# Fitting a nanobody around an arginine

An arginine on one of the target's helices meets side chains from three parts of the starting nanobody: the framework and two of the binding loops, CDR1 and CDR3. The target is a bacterial protein containing a type I restriction-modification DNA specificity domain. All structures and changes in binding described here are computed, and none has been checked by experiment.

Target sequence: MSEWKEYKLGMLGWVITGKTPSKNNPVDWGNEIPFITPSDYKNYGKFARAADRNLSQIGVERLRNKILPPNSILVTCIGSDMGKVVMNKIGVITNQQINSIIPDSNLVLC

Starting nanobody: QVQLVESGGGLVQAGGSLRLSCAASGSISRIQFTGWYRQAPGKQRELVAAILVGGGTLYADSVKGRFTLSRDNAKNTVYLQMNSLKPEDTAVYYCNVIRGKDYWGQGTQVTVSS

A model of the two together, with the target as the first chain:
């Protein structure tokens, strides 16, 4: 029987809450990095892929503290999709409905 | 903890070149963002160039074609090659790394005389 271990999120790495660019900054949208929302998960299995929208280079710089490097854990935290989890293979940014963990080490993903 | 050490600044005449280095050490896995910023007296700090997580590079319009980013992963060092320098490039240049938090180097002064 597998052993259950309790972890606080901060012990796995650091947590990033996503952010949506302001409506007043249309230049933030482009083709540089996928901008993931929970609706994009319907096209994913374990791993995030293309998203409906992407940020421009300007948008990525403005939200640079929200960038998720490869192998981050993206958790939907609001709505009917609450608890859905994917992992990214490329750099991404998410909206505020997703909280993500950037692991400090090579954690085993279950 | 991330430690950043900039070097390569100095005094140069207009039209000259300098190469800045930013050496990173400490806990440097899973870096979210690496960039060069500069701040001239009386002005706000501004982005000069950055390496994006997808491998792309971003340059401020004022430096495109004159400045080039490169990286030596073996040395954990990012370089900013600055060519065709102008007096308007005079500033303190700062390396920035995002790894959970903002990390900044001490800055290196670049002064371009006419």
């Amino acid at each position: 029987m597998s052993e259950w271990k309790e972890y606080k999120l901060g012990m796995l790495g650091w947590v990033i809450t996503g952010k949506t660019p302001s409506k007043n900054n249309p230049v933030d949208w482009g083709n540089e990095i996928p901008f993931i929302t929970p609706s994009d998960y319907k096209n994913y299995g374990k791993f995030a892929r293309a998203a409906d929208r992407n940020l421009s280079q300007i948008g990525v710089e403005r939200l640079r503290n929200k960038i998720l490097p490869p192998n981050s854990i993206l958790v939907t935290c609001i709505g009917s999709d609450m608890g859905k989890v994917v992992m990214n293979k490329i750099g991404v940014i998410t909206n505020q409905q997703i909280n993500s963990i950037i692991p400090d080490s090579n954690l085993v993903l279950c | 903890q991330v430690q950043l050490v900039e070097s390569g600044g100095g005094l140069v005449q207009a039209g000259g070149s300098l190469r800045l280095s930013c050496a990173a050490s400490g806990s440097i896995s899973r870096i979210q963002f690496t960039g060069w910023y500069r701040q001239a007296p009386g002005k706000q700090r501004e982005l000069v160039a950055a390496i994006l997580v997808g491998g792309g590079t971003l340059y401020a319009d004022s430096v495109k074609g004159r400045f080039t980013l490169s990286r030596d992963n073996a040395k954990n060092t990012v370089y900013l090659q600055m060519n065709s320098l102008k007096p308007e490039d005079t500033a303190v240049y700062y390396c920035n790394v995002i790894r959970g938090k903002d990390y900044w180097g001490q800055g290196t002064q670049v002064t371009v005389s006419s």

Residues are numbered sequentially along each chain, without an antibody numbering scheme. The arginine is target Arg64. It forms a salt bridge with binder Asp102 and hydrogen bonds with binder Tyr37 and Asn96, while binder Phe33 and Ile98 rest against it. Each variant is made from the parent, the best design so far, and compared with it. Mutations always refer to the nanobody.

## 1. Ile31 to Tyr, Gly100 to Leu

This pair is predicted to underperform the parent, here the starting design. In CDR3, Leu100 lies against target Trp14 and Ile102, where glycine only grazed Trp14. In CDR1, Tyr31 gives up isoleucine's faint contact with target Pro69. The pose shifts, and binder Gln32 loses its hydrogen bond to the target's Asn65 backbone, so the new packing may come at the expense of the existing fit.

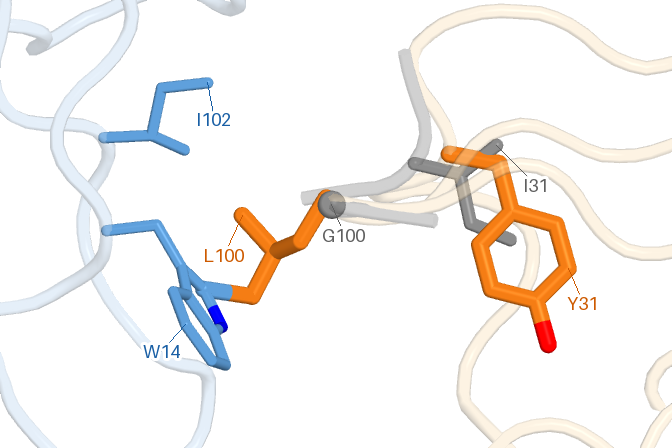
Gly100 to Leu and Ile31 to Tyr near target Trp14 and Ile102, with old side chains gray, new ones orange and target residues blue. Here and below, any dashes link polar atoms that lie close in one sampled model; some don't hold up in repeat predictions, and the text doesn't count them.

## 2. Ile31 to Val, Phe33 to Tyr, Leu52 to Ser, Gly100 to Ala

Against the parent, this set is computed to be far worse. It yields no reliable pose, leaving only the old contacts as clues. Phe33 sat against target Glu61, Arg64 and Ile67, and Leu52 against target Glu32 and Gln57. Making both more polar may weaken that packing, but the four mutations cannot be separated.

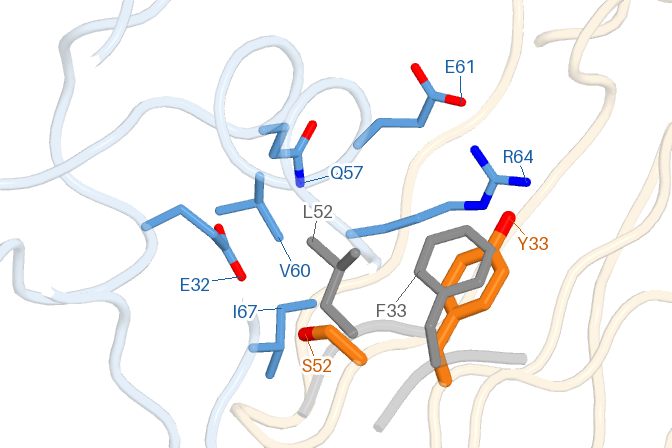
Phe33 to Tyr and Leu52 to Ser, laid onto the parent's pose near target Glu32, Gln57, Glu61 and Arg64.

## 3. Arg30 to Gln, Leu58 to Arg, Ile98 to Glu, Arg99 to Glu

These mutations severely compromise predicted affinity, and the complex cannot be modelled with confidence. All four residues had target partners: Arg30 bonded to the Pro103 backbone, Leu58 touched Gln57 and Glu61, Ile98 touched Arg64 and Asn65, and Arg99 lay on Trp14. Changing the charge at every one probably disturbs too much.

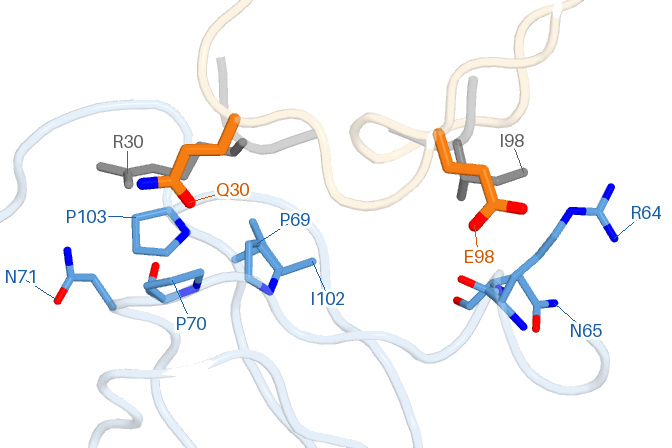
Arg30 to Gln and Ile98 to Glu, laid onto the parent's pose near target Arg64, Asn65 and Pro103.

## 4. Ser29 to Asp, Arg30 to Trp

These CDR1 mutations are predicted to outperform the parent, and both are carried forward. Ser29 had no lasting contact, whereas Asp29 hydrogen-bonds to the side chain and backbone of target Ser105, despite the like charge of target Asp104 nearby. Trp30 trades arginine's bond to the target's Pro103 backbone for nonpolar contact with target Trp14 and Ile102, while binder Arg99 leaves Trp14. Either mutation could supply the gain.

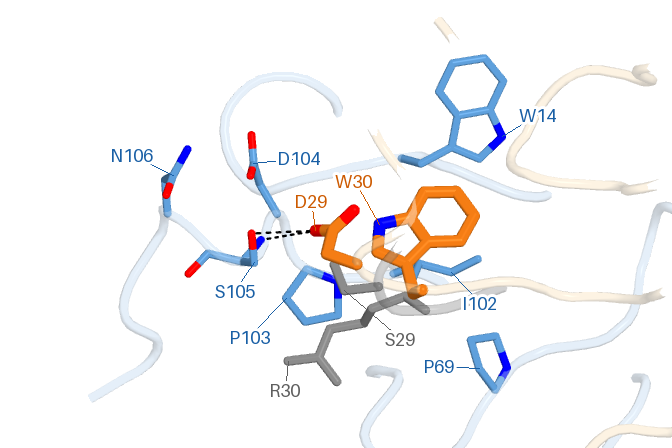
Arg30 to Trp and Ser29 to Asp beside target Trp14, Ile102, Asp104 and Ser105.

## 5. Asp29 to Ala, Asp102 to Tyr

This variant comes out far worse than its parent in the prediction, with no dependable pose. Alanine cannot make Asp29's side-chain hydrogen bonds to target Ser105, and tyrosine cannot replace Asp102's salt bridge to target Arg64. Losing two separate polar anchors plausibly explains the drop.

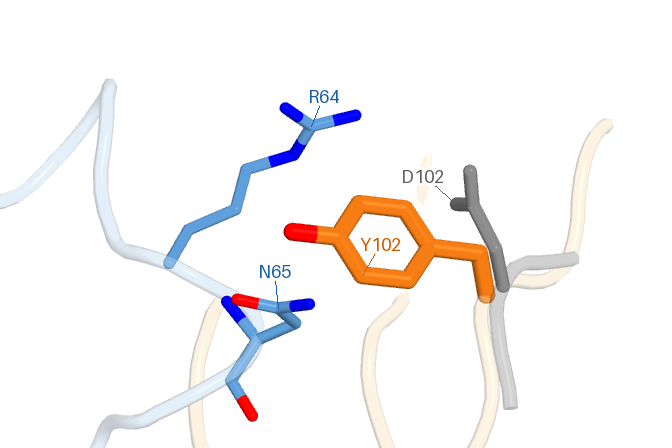
Asp102 to Tyr, laid onto the parent's pose near target Arg64 and Asn65.

## 6. Leu58 to Asn, Asn96 to Trp

The pair sharply reduces expected affinity, and the binder's placement is again uncertain. Leu58 offered a nonpolar surface to target Gln57, and Asn96 hydrogen-bonded to target Arg64. Tryptophan may be too bulky for the crowded space around the arginine, though the loss of leucine could matter too.

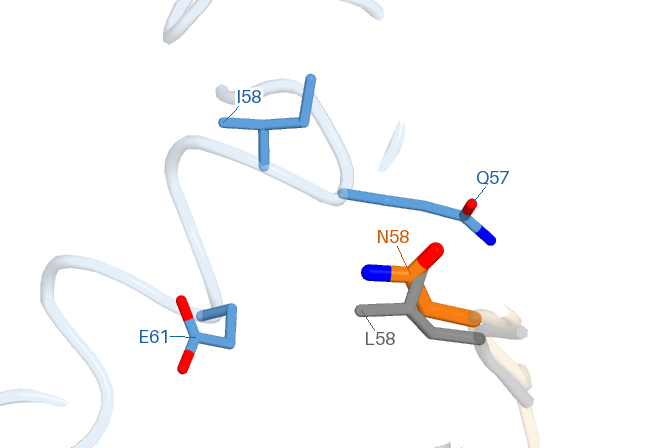
Leu58 to Asn, laid onto the parent's pose near target Gln57 and Glu61.

## 7. Phe33 to Trp, Leu52 to Tyr

The two larger rings are predicted to beat the parent, and both join the design. Leu52, in CDR2, touched target Glu32 and Val60. Tyr52 also reaches target Ile33 and Ile67, and hydrogen-bonds to Glu32's side chain and backbone. A ring tipped with a hydroxyl seems well suited to this nonpolar patch with an acidic edge.

Trp33 stays against target Glu61 and Arg64, exchanging Ile67 for Val60. Binder Gly54 also gains a backbone-to-backbone hydrogen bond with target Gly91. The credit belongs to the pair.

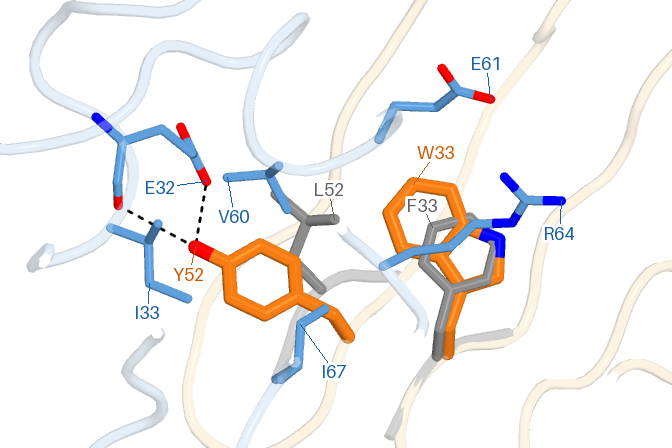
Leu52 to Tyr and Phe33 to Trp among target Glu32, Ile33, Val60, Glu61, Arg64 and Ile67.

## 8. Leu58 to Lys, Tyr59 to Leu

Compared with the parent, this CDR2 pair is modelled as far worse. Leu58 lay against target Glu32 and Gln57, but lysine only brushes Gln57. Leu59 loses the hydrogen bond that Tyr59's backbone made to that glutamine. Binder Tyr52 and Gly54 also lose their bonds to the target backbone, suggesting that the whole loop sits less well.

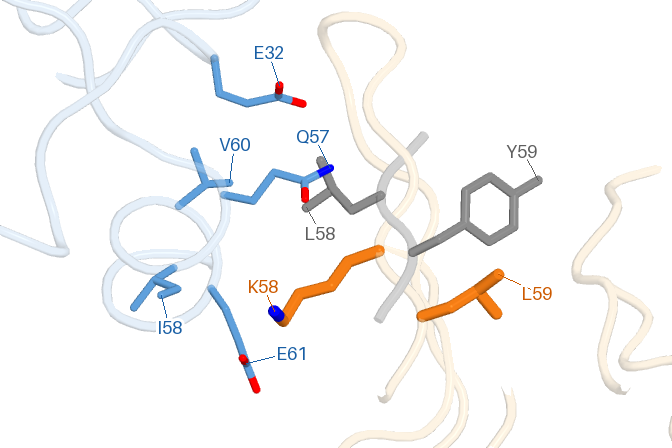
Leu58 to Lys and Tyr59 to Leu near target Glu32, Gln57 and Glu61.

## 9. Tyr59 to Thr, Asn96 to Glu

These mutations leave predicted affinity about the same, and the parent stays. Glu96 turns asparagine's hydrogen bond with target Arg64 into a salt bridge, but binder Tyr37 loses its hold on target Glu61. Thr59 drops the bond to target Gln57, which the backbone of binder Thr57 picks up. Gains and losses appear to cancel.

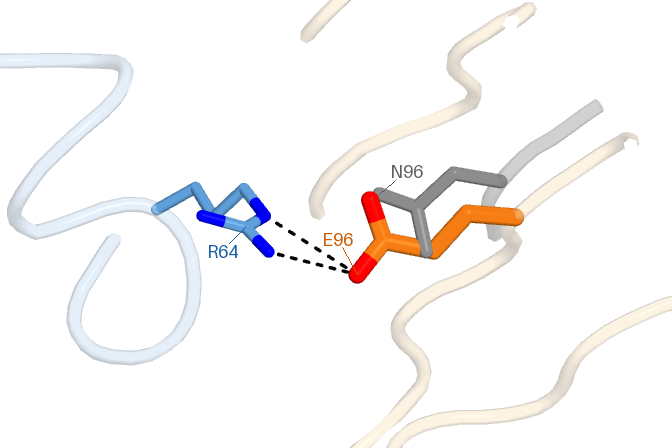
Asn96 to Glu beside target Arg64.

## 10. Gln32 to Arg, Tyr52 to Leu

This pair is predicted to underperform the parent by a wide margin. Arg32 keeps glutamine's hydrogen bonds to the target backbone at Asn65 and Ile67, and reaches target Ile16, Pro69 and Ile102. Leu52, however, merely rests on target Glu32, without tyrosine's hydrogen bonds or broad packing, and binder Gly54 lets go of target Gly91. The losses in CDR2 look like the likelier cause.

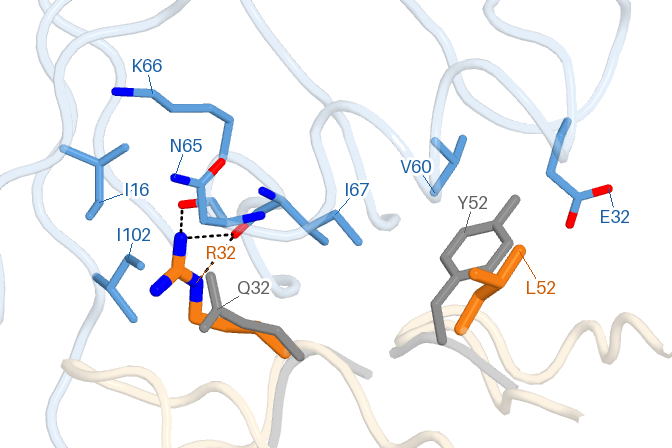
Gln32 to Arg and Tyr52 to Leu near target Ile16, Glu32, Asn65, Ile67 and Ile102.

## 11. Tyr52 to Leu, Arg99 to Lys

The computed result is worse than the parent. Leu52 only skims the four target residues that tyrosine covered and cannot hydrogen-bond to Glu32's side chain. Arg99 had little contact with target Trp14, and lysine has none that lasts. With so little changing there, the missing tyrosine is again the main suspect.

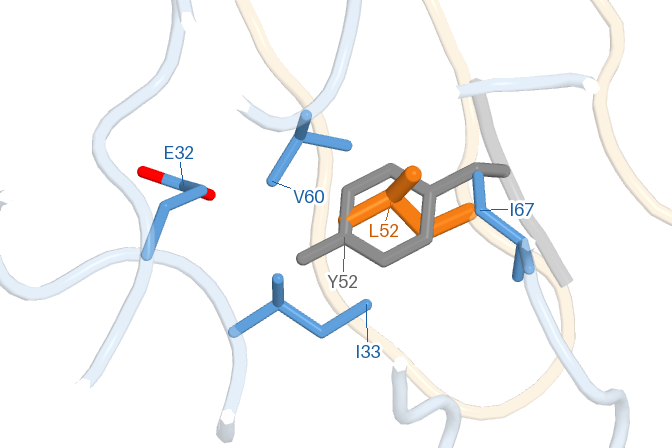
Tyr52 to Leu beside target Glu32, Ile33, Val60 and Ile67.

## 12. Trp30 to Arg, Gln32 to Arg, Gly100 to Arg, Asp102 to Glu

Together these boost predicted affinity, and the variant becomes the parent. Arg30 regains its bond to the target's Pro103 backbone and lies against target Trp14 and Asp104. Arg32 preserves the bonds to the target's Asn65 and Ile67 backbone while touching target Pro69 and Ile102. Glu102 maintains the salt bridge to target Arg64.

Arg100 settles on target Trp14, which glycine hardly reached, and binder Arg99 joins it. Arginine's flat, charged tip generally pairs well with aromatic rings, which may help here, though no single mutation can claim the gain.

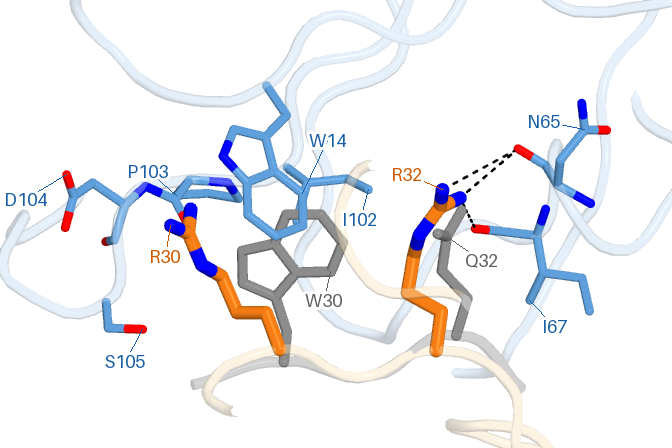
Gln32 to Arg and Trp30 to Arg near target Trp14, Asn65, Ile67, Ile102 and Pro103.

## 13. Leu58 to Phe, Arg99 to His

This variant is expected to fall short of the parent. His99 still touches target Trp14, while Phe58 keeps target Gln57 but loses Glu32. As in variant 8, binder Tyr52 and Gly54 lose their bonds to the target backbone, hinting that leucine at 58 helps seat CDR2.

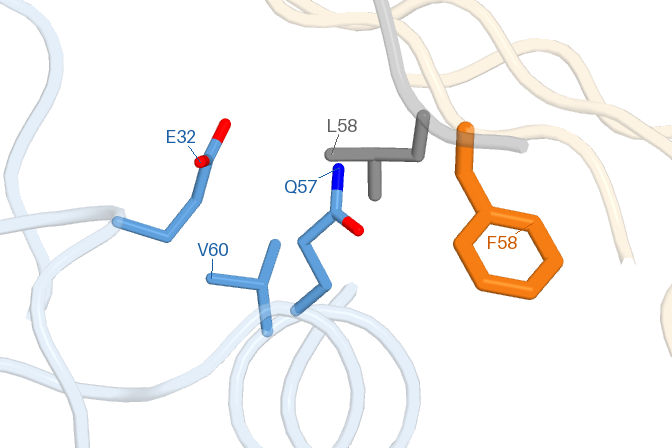
Leu58 to Phe beside target Glu32, Gln57 and Val60.

## 14. Arg30 to Ser, Trp33 to His, Tyr52 to Pro, Gly54 to Ser

Set against the parent, these four are predicted to be far worse. His33 gains a hydrogen bond to target Glu61, but Ser30 loses the one to target Pro103. Pro52 retains none of tyrosine's contacts, Ser54 loses the link to target Gly91, and binder Asn96 releases target Arg64. One new bond apparently cannot offset such widespread losses.

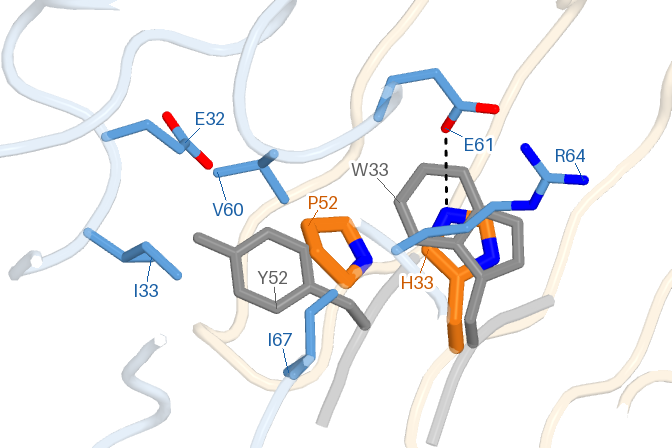
Trp33 to His and Tyr52 to Pro near target Glu32, Val60, Glu61, Arg64 and Ile67.

## 15. Thr34 to Met, Arg100 to Gly

The pair lowers modelled affinity. Neither residue at 34 makes steady contact with the target, while Gly100 gives up most of arginine's contact with target Trp14. That supports a role for Arg100, but binder Asp29 also loses its bond to target Ser105, and an indirect effect of methionine remains possible.

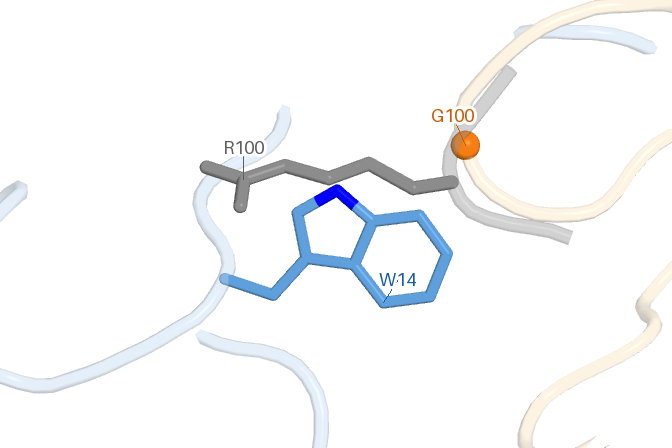
Arg100 to Gly beside target Trp14.

## 16. Tyr52 to Arg, Gly54 to Asn

This variant is predicted to trail the parent badly, and it adopts a different pose. Arg52 leaves tyrosine's patch around target Glu32 and ends up on target Trp14, while Asn54 has no stable partner in place of target Gly91. Removing both CDR2 anchors seems to cost the nanobody its orientation.

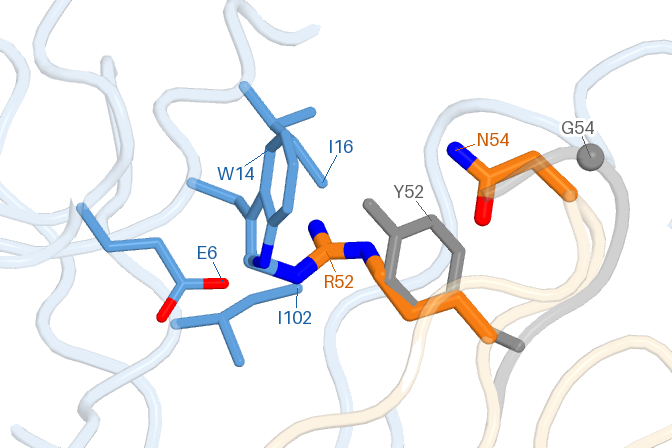
Tyr52 to Arg and Gly54 to Asn, with the parent laid onto the new pose near target Trp14, Ile16 and Ile102.

## 17. Tyr52 to Val, Arg99 to Tyr

The prediction rates this pair worse than the parent. Tyr99 stays on target Trp14, as arginine did. Val52 holds on to target Ile33 and Ile67 but loses Val60 and every contact with Glu32. A small nonpolar side chain appears to do only part of tyrosine's job.

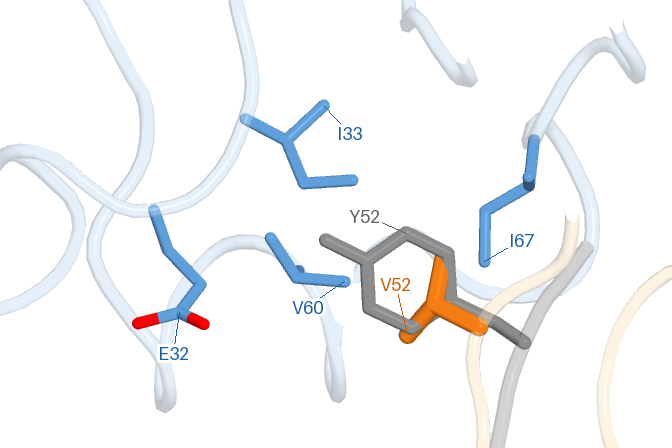
Tyr52 to Val beside target Glu32, Ile33, Val60 and Ile67.

## 18. Arg32 to Gln, Gly54 to Arg, Tyr59 to Ser, Arg100 to Ser

These mutations greatly weaken predicted binding. Gln32 keeps the bonds to the target's Asn65 and Ile67 backbone, and Ser100 still touches target Trp14. The clearer losses are in CDR2: Arg54 has no bond to target Gly91, Ser59 scarcely meets target Gln57, and Tyr52 loses its bond to the target's Glu32 backbone. Glycine may allow a close approach that larger residues prevent.

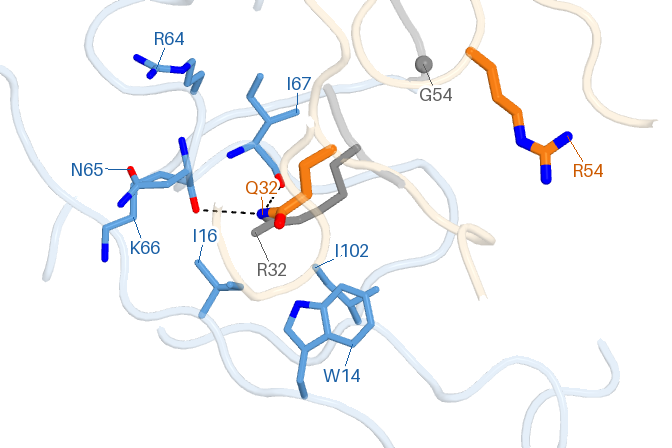
Arg32 to Gln and Gly54 to Arg, with target Trp14, Asn65, Ile67 and Ile102.

## What this target wants

The best design is variant 12, predicted to be far better than the start and modelled with a confident interface. It differs from the start at Asp29, Arg32, Trp33, Tyr52, Arg100 and Glu102.

Final nanobody: QVQLVESGGGLVQAGGSLRLSCAASGSIDRIRWTGWYRQAPGKQRELVAAIYVGGGTLYADSVKGRFTLSRDNAKNTVYLQMNSLKPEDTAVYYCNVIRRKEYWGQGTQVTVSS

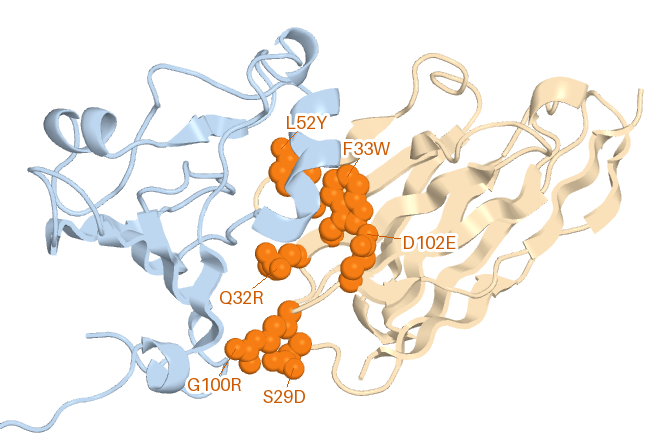
The final complex, with the target pale blue, the binder pale orange and side chains that differ from the start as orange spheres.

Around target Arg64, the predictions favor an acid at binder position 102, a modest polar residue at 96 and a large aromatic at 33, with Tyr37 and Ile98 retained. A second acid, at 96, brings no evident gain.

In CDR2 they favor Tyr52, which covers target Ile33, Val60 and Ile67 while bonding to target Glu32. It is accompanied by Gly54 against target Gly91 and Leu58 against target Gln57. Every variant replacing one of these three fares worse, although always alongside other mutations.

Elsewhere, the favored design uses Asp29 to bond to target Ser105, arginine at 32 to grip the target backbone, and arginines at 30, 99 and 100 around target Trp14. The predictions argue against shrinking Tyr52, enlarging Gly54, putting a polar side chain at 58, or removing the acids at 29 and 102 together.